A tryptophan, followed by a leucine and a proline, gives a distinctly hydrophobic character to one loop of TsaE, a tRNA threonylcarbamoyladenosine biosynthesis protein from Gammaproteobacteria. This protein is the target, and the binder is an antibody Fv.

Target sequence: MSEPEAFHTTTEAETLALGKKLAARLSDGGIVYLSGDLGVGKTTLVRGLLRALGFAGRVKSPSYGLIESYEVDGLAVHHLDLYRLGHGEEIAYLGLEDLIDEGTLLLIEWPERGEGWLPTADWLIHIDDHAGEGQRRIRLEANARSD

Starting design: VH: DVQLQESGPSLVKPSQTLSLTCSVTGDSISSKQWSWIRKFPGNRLEYMGYVFKDGITVYNPSLKSRISITRDTSKNQYYLDLNSVTTEDTATYYCANLRRHYWGQGTLVTVSA VL: DIVLTQSPATLSVTPGNSVSLSCRASQSVNGFLHWYQQKSHESPRLLIKYASTRLSGIPSRFRGRGRGTRFRLSINSVETEDFGMYFCQQSFERPVTFGGGTKLEIK

The predicted pose of the binder on its target:
Amino acid sequence: MSEPEAFHTTTEAETLALGKKLAARLSDGGIVYLSGDLGVGKTTLVRGLLRALGFAGRVKSPSYGLIESYEVDGLAVHHLDLYRLGHGEEIAYLGLEDLIDEGTLLLIEWPERGEGWLPTADWLIHIDDHAGEGQRRIRLEANARSD
Amino acid sequence: DVQLQESGPSLVKPSQTLSLTCSVTGDSISSKQWSWIRKFPGNRLEYMGYVFKDGITVYNPSLKSRISITRDTSKNQYYLDLNSVTTEDTATYYCANLRRHYWGQGTLVTVSA
Amino acid sequence: DIVLTQSPATLSVTPGNSVSLSCRASQSVNGFLHWYQQKSHESPRLLIKYASTRLSGIPSRFRGRGRGTRFRLSINSVETEDFGMYFCQQSFERPVTFGGGTKLEIK
Repeated sequence: MSEPEAFHTTTEAETLALGKKLAARLSDGGIVYLSGDLGVGKTTLVRGLLRALGFAGRVKSPSYGLIESYEVDGLAVHHLDLYRLGHGEEIAYLGLEDLIDEGTLLLIEWPERGEGWLPTADWLIHIDDHAGEGQRRIRLEANARSD
Repeated sequence: DVQLQESGPSLVKPSQTLSLTCSVTGDSISSKQWSWIRKFPGNRLEYMGYVFKDGITVYNPSLKSRISITRDTSKNQYYLDLNSVTTEDTATYYCANLRRHYWGQGTLVTVSA
Repeated sequence: DIVLTQSPATLSVTPGNSVSLSCRASQSVNGFLHWYQQKSHESPRLLIKYASTRLSGIPSRFRGRGRGTRFRLSINSVETEDFGMYFCQQSFERPVTFGGGTKLEIK
């Protein structure tokens, strides 16, 4: 029973701390889709996750290049932000297959911009603005969409 | 040195449940995805599904109503149950982890009256 | 489901010659295609991941290429230990699917 596990945060610090719980689920690698509206805290959650995995450096939002890459304790982490993606076919030129290895974690923001061009995710994370008062609801689920 | 070893019956009657065990040594099954794959006579391979922690499973839709994959982390084992088998389920069954490139030796299961 | 069609079904070759095996996907799998070798009485062995990346310990005579829907596995100067079955496998879309295989046999 893959029921979504839900978390609620009221501060940016709490969203960062949630990354610790996610790190235990994601430390073996995989493909993760991160969804939610602009400014809801997706990049903050990624920062928290990377720090919990052991990354001590500066975490940058992927901007013009679409990808920021890190190595953490033998795990390669690639953080993609497809917000500025013009067409899904542009993904074919990112060379994701050259980046992926047995110990690779691929974190993809705005995966809907790449629909049809991205490999199937192992995990889905959705963040929304709960009641619009700075509260966030973060839902984590294993992707079981092969019903 | 990770090793996967299938065990279970080599002969199952039609309409019964095919039940197999995969024993894993040299690594913990706790946080990894563990799969079952089968090879039919004629060399066709079929990915059946996997189990992950917290009871998370993903199954091939062609098998969804008949398949169950479970695990026991205290024994470092995971299991396949395939219900209502027919002779078309005769195959060599492999336990595997495709992400880590681990495969068992395979076990032939024949479904026959 | 994504169907992978391998050709030829059987390929007979004299050791020392080179061969190319084909895998065609029913829809694009981008670069998410992998090649396995399976010898008699053995489990499958991954040779090439993600179209072109050899796993550690795989001889350099094995080379993969392709993207999208058309992929090839080349074996330069086939050796006697290379005879057996070869399968392609895609990991782009669930369920994971395999090709029907190519049997590489001695001429």

All structures and effects on binding are computed estimates, with no experimental test behind them. Binder residues carry the label VH or VL and are numbered sequentially along each chain; unlabeled residues belong to the target. Each candidate is made from, and compared with, the best design so far, called the working design.

## Candidate 1

With VH F52N + VH D54E + VL E93Y, predicted affinity decreases relative to the starting design. The mutations remove an aromatic ring and lengthen an acid in CDR-H2, and replace an acid with a ring in CDR-L3. Neither design has a reliable pose, so contacts cannot explain the decline.

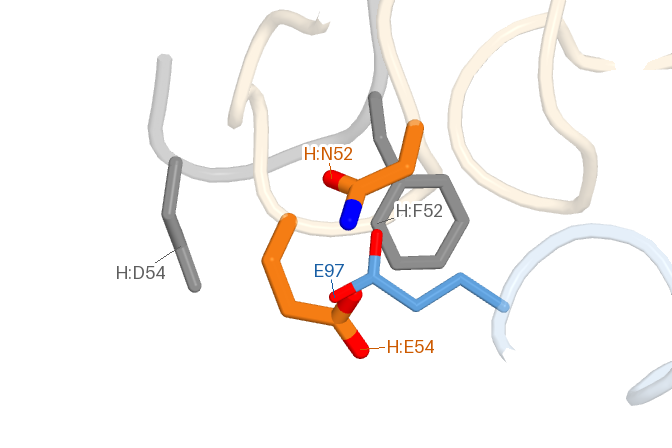
VH F52N + VH D54E near target Glu97, with the old binder laid onto the new pose, old side chains gray, new ones orange and target residues blue. Dashes in these pictures mark polar contacts in a single prediction; the discussion ignores those that don't recur across predictions.

## Candidate 2

Carrying VL Y50F, the binder is expected to attach less firmly. This CDR-L2 ring loses only its hydroxyl, but with the binder's placement still uncertain, no particular interaction can be blamed.

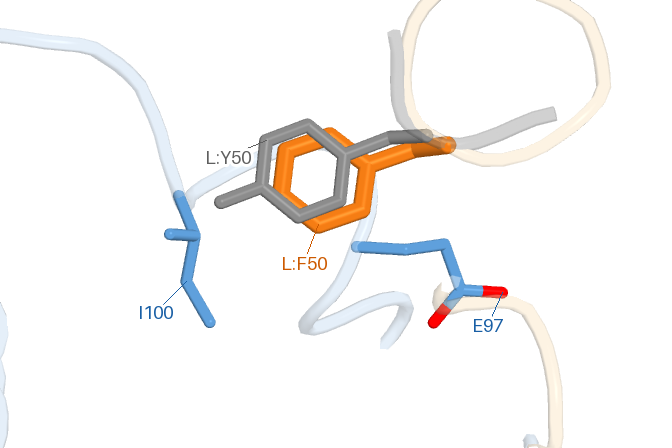
VL Y50F with target Glu97 and Ile100.

## Candidate 3

For predicted binding, VH I56L is harmful. The CDR-H2 side chain keeps its size and hydrophobicity while its branch point moves. The pose is again too uncertain to supply a reason, and the starting design is kept.

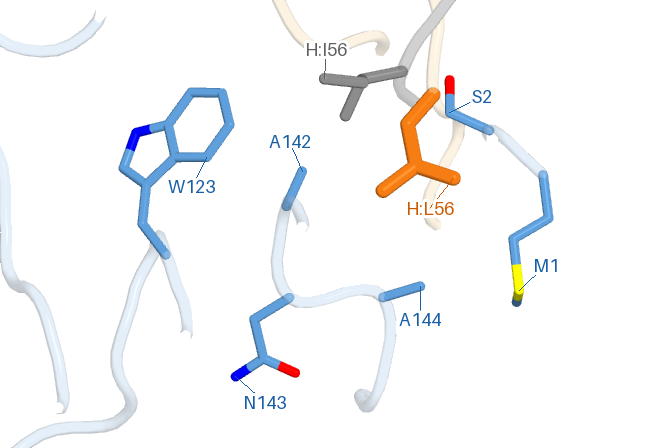
VH I56L with target residues including Ser2, Trp123 and Ala142.

## Candidate 4

The VH K53V variant shows a large increase in predicted affinity. A credible pose emerges, in which VH Val53 of CDR-H2 rests against Trp123, on a target strand. A compact hydrocarbon plausibly suits this aromatic surface better than a flexible, charged lysine, particularly with the positive Arg25 nearby. This becomes the working design.

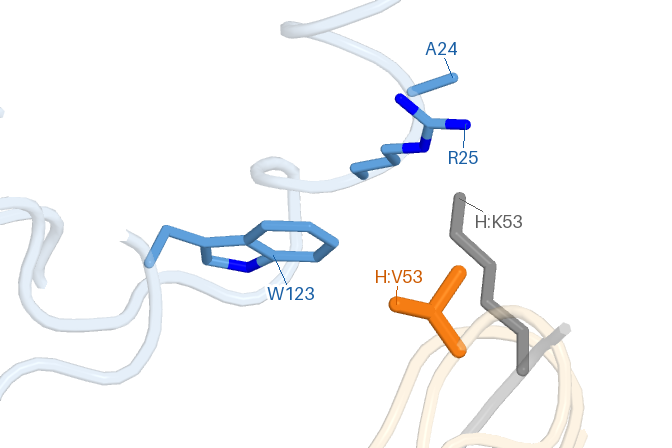
VH K53V with target Ala24, Arg25 and Trp123.

## Candidate 5

Carrying VH S31R + VH Q33R + VL N30H + VL E93R, the binder is predicted to hold more firmly. In CDR-H1, VH Arg31 packs against Ala24 where serine only grazed Asp28, and VH Arg33 turns a hydrogen bond with Asp122 into a salt bridge. In CDR-L1, VL His30 lies against Trp117 and bonds to the Gly116 backbone, whereas asparagine bonded to the Trp117 backbone. VL Arg93 bonds to the Leu118 backbone, where glutamate merely brushed Thr120 and Asp147.

VH Arg99 loses its bridge to Asp122 and VH His101 its contacts with Glu102. Added positive charge probably suits this acidic site, though no single mutation can be credited. All four are carried forward.

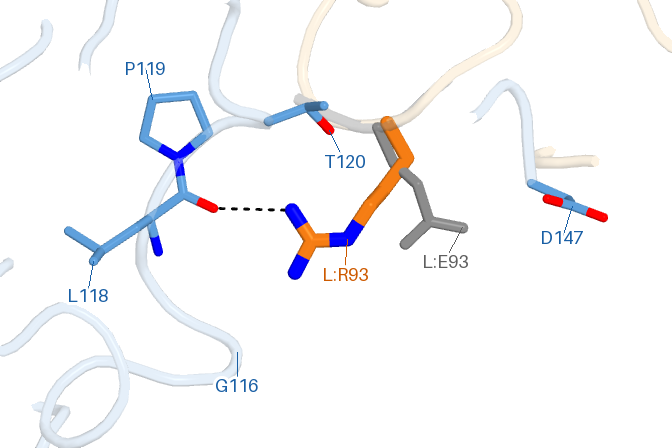
VL E93R with target Gly116, Leu118, Pro119, Thr120 and Asp147.

## Candidate 6

For modeled binding, VH D54G is very harmful. VH Asp54 forms a salt bridge with Arg25, a basic residue on a target helix, while glycine makes no lasting contact. In this version of CDR-H2, that charge pair appears to be an important support.

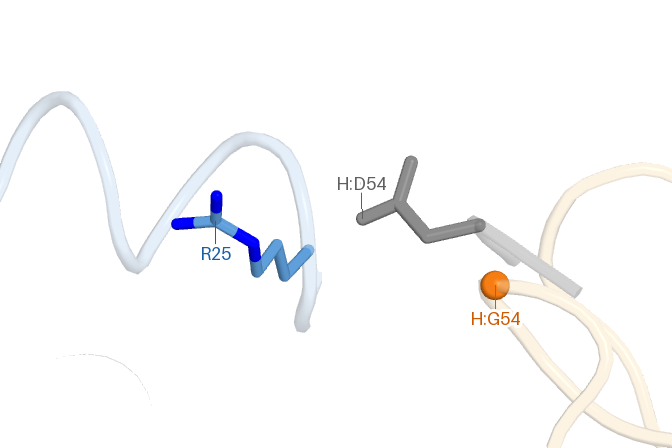
VH D54G with target Arg25.

## Candidate 7

With VH I56P + VH Y59L + VL R94P + VL P95A, predicted affinity falls steeply. In the working design, VH Ile56 packs against Trp123 and Ala142, VH Tyr59 has a backbone hydrogen bond to Ser146, and VL Pro95 grazes the same serine. VL Arg94 bridges to Asp122, bonds to the backbones of Asn143 and Arg145, and touches Thr120 and Ser146.

The candidate has no dependable pose. Losing so well connected an arginine is a likely cause, but the proline changes could also reshape both loops.

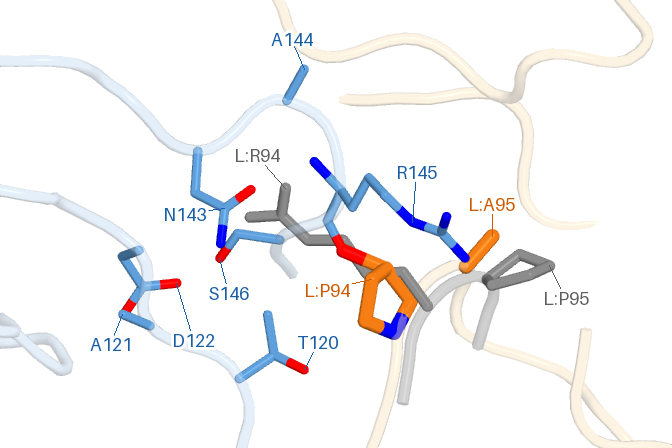
VL R94P + VL P95A with target Thr120, Asp122 and Asn143 through Ser146.

## Candidate 8

Carrying VL Y50F, now on the improved background, the binder is expected to attach about as firmly as before. Either ring packs against Glu97 and Ile100, suggesting that the hydroxyl adds little in this pose. The bond from VH Tyr59 to Ser146 disappears at no evident cost. The working design is unchanged.

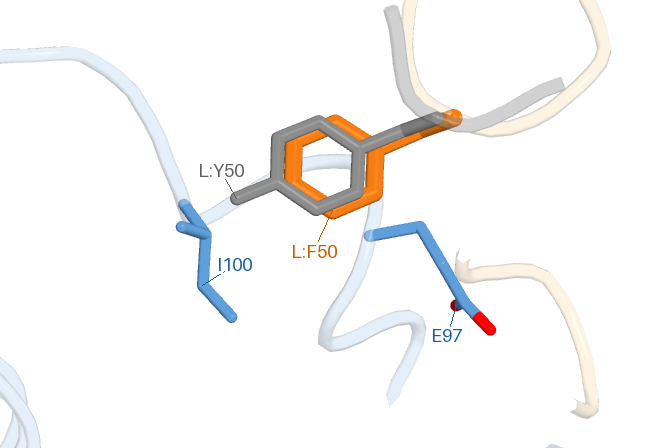
VL Y50F beside target Glu97 and Ile100.

## Candidate 9

For predicted binding, VL K49E is severely detrimental. Although a framework residue, VL Lys49 forms salt bridges with both Asp101 and Glu102. Glutamate keeps no steady contact, presumably because the acidic pair repels it, and VH Arg100 also loses its packing against Glu102.

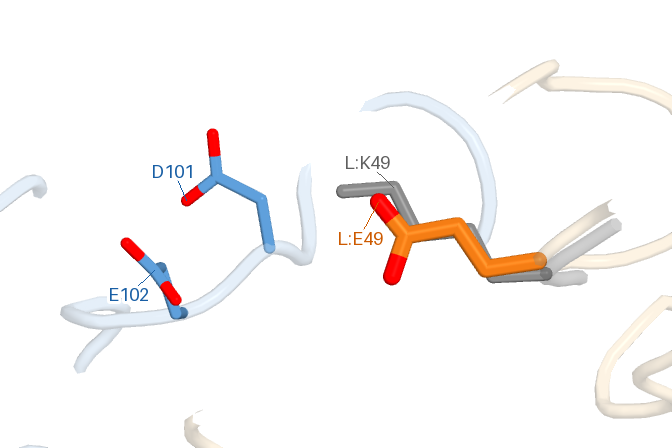
VL K49E with target Asp101 and Glu102.

## Candidate 10

The VH Y59F + VH R100F + VL K49R variant has lower predicted affinity. VL Arg49 retains the bridge to Asp101 but not to Glu102. In CDR-H3, VH Phe100 gives up the arginine's packing and hydrogen bond at Glu102, and VH Phe59 no longer bonds to Ser146. Releasing Glu102 from two sides may explain the decline, although the three effects cannot be separated.

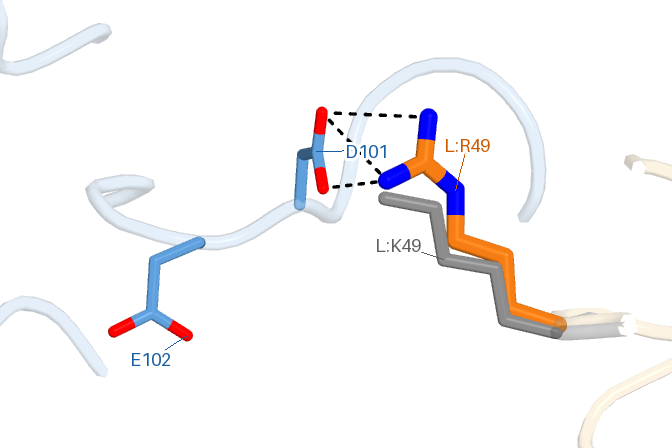
VL K49R with target Asp101 and Glu102.

## Candidate 11

Carrying VL F92K, the binder is predicted to attach far less firmly. VL Phe92 of CDR-L3 covers Trp117, Leu118 and Pro119, while its backbone hydrogen bonds to Thr120. With lysine, the pose becomes unreliable. A charged chain is probably a poor substitute for a flat, nonpolar ring on this hydrophobic loop.

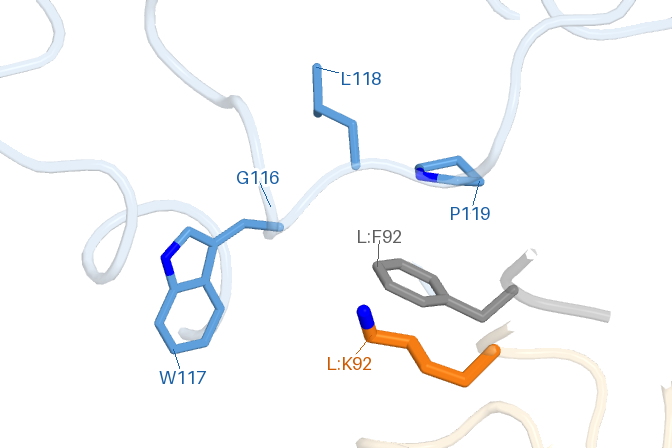
VL F92K with target Gly116, Trp117, Leu118 and Pro119.

## Candidate 12

For computed binding, VH F52E + VH D54G + VL Y50F is beneficial. VH Glu52 only skims Trp123, where phenylalanine packed, and VH Gly54 forfeits the bridge to Arg25. VL Phe50 stays against Glu97 and Ile100. Elsewhere, VH Arg99 regains Asp122, VH His101 bonds to Glu102 again and VL Arg93 reaches Asp147, while two hydrogen bonds to Arg145 and Ser146 go.

On the same background, VH D54G alone is very harmful and VL Y50F alone neutral, so these mutations evidently depend on context. The mutated residues' own contacts do not explain the gain; a shift in seating that favors CDR-H3 might. All three enter the working design.

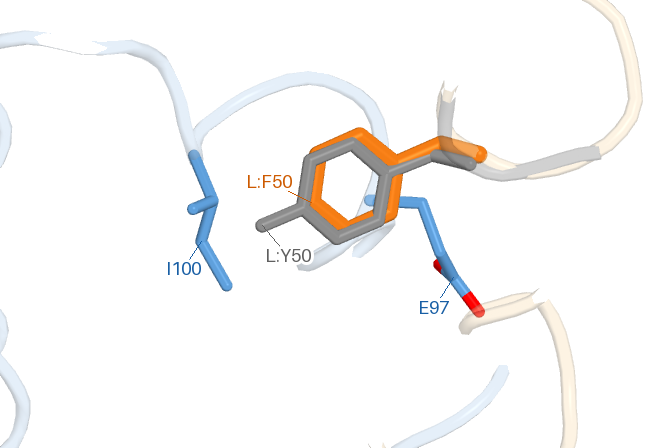
VL Y50F against target Glu97 and Ile100.

## Candidate 13

With VL G31I, predicted affinity drops. VL Gly31 of CDR-L1 hydrogen bonds to Glu97 through its backbone. Isoleucine packs against Leu96 and Glu97 instead, and Glu97 loses both its contact with VL Phe32 and its salt bridge with VL Arg67. The added bulk seems to disrupt more than it contributes.

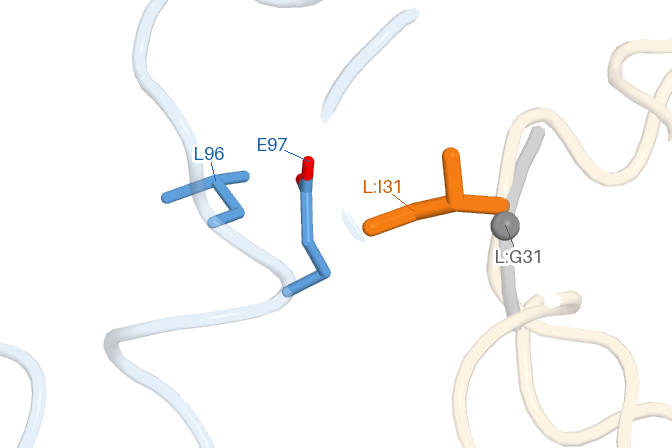
VL G31I with target Leu96 and Glu97.

## Candidate 14

Carrying VL F92Y, the binder is expected to hold much less firmly. One added hydroxyl leaves no trustworthy pose in place of the ring's fit against Trp117, Leu118 and Pro119. Taken with the lysine result, this suggests a snug, nonpolar site that accepts neither extra length nor a polar tip.

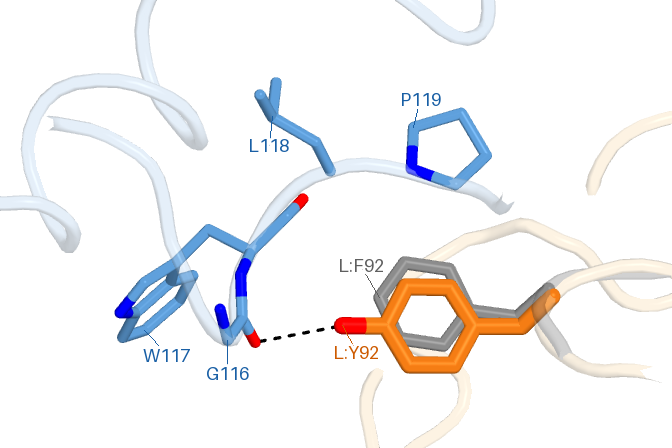
VL F92Y with target Gly116, Trp117, Leu118 and Pro119.

## Candidate 15

For predicted binding, VH K32T + VL H30V + VL R93N is strongly unfavorable. VH Thr32 scarcely reaches Asp28, against which lysine packed. VL Val30 loses the bond to Gly116 and only brushes Trp117 and Glu97. VL Asn93 exchanges contacts with Leu118 and Asp147 for a hydrogen bond to Thr120.

VH Arg31 takes over a bridge to Asp28 from VH Arg99, and VL Gly31 and VL Phe32 let go of Glu97. The smaller, neutral side chains appear to loosen several parts of the interface together.

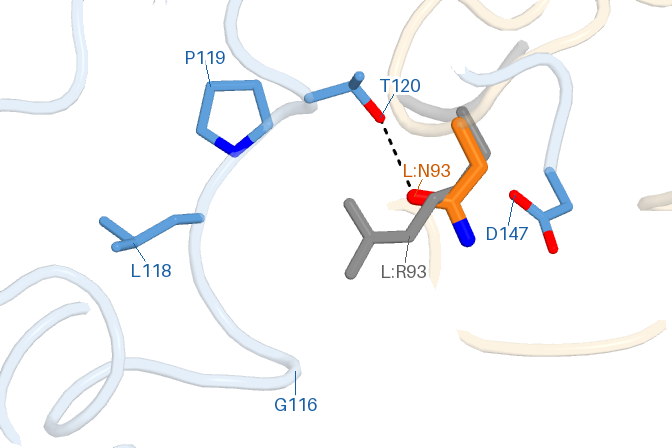
VL R93N with target Leu118, Pro119, Thr120 and Asp147.

## Candidate 16

The VH K32R variant gains predicted affinity. Lysine only packs against Asp28, whereas arginine also forms a salt bridge. Both are positive, so the gain plausibly comes from the reach and broad bonding surface of the guanidinium group. VH Arg33 and VH Arg100 add hydrogen bonds to Asp28, although VH Glu52 now lies near the like charge of Asp122. The mutation is kept.

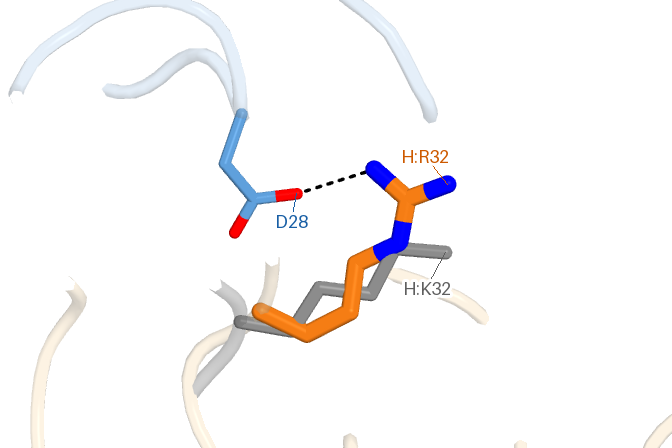
VH K32R with target Asp28.

## The resulting design

Candidate 16 is the best overall, with a confidently modeled interface and far stronger predicted binding than the start. It carries VH S31R + K32R + Q33R + F52E + K53V + D54G and VL N30H + Y50F + E93R.

Final design: VH: DVQLQESGPSLVKPSQTLSLTCSVTGDSISRRRWSWIRKFPGNRLEYMGYVEVGGITVYNPSLKSRISITRDTSKNQYYLDLNSVTTEDTATYYCANLRRHYWGQGTLVTVSA VL: DIVLTQSPATLSVTPGNSVSLSCRASQSVHGFLHWYQQKSHESPRLLIKFASTRLSGIPSRFRGRGRGTRFRLSINSVETEDFGMYFCQQSFRRPVTFGGGTKLEIK

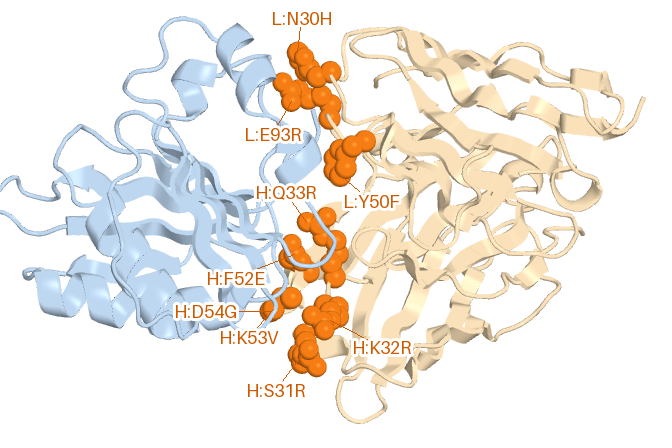
The whole final complex, with the target pale blue, the binder pale orange and side chains that differ from the start as orange spheres.

## What the target wants

The predictions favor positive side chains facing the target's acids. Arginines at VH 32, 99 and 100 surround Asp28, and those at VH 33, VH 99 and VL 94 engage Asp122. VL Lys49 spans Asp101 and Glu102, while VL Arg67 pairs with Glu97.

Hydrophobic contacts call for a closer fit. The models favor phenylalanine at VL 92 on Trp117, Leu118 and Pro119, with VL His30 and VL Arg93 bonding to that loop's backbone. They prefer valine to lysine at VH 53, near Trp123 and Arg25, and accept either phenylalanine or tyrosine at VL 50 once the pose is established.

The predictions disfavor an acid at VL 49, a polar or charged tip at VL 92, bulk in place of VL Gly31, and removal of VH Asp54 without accompanying changes.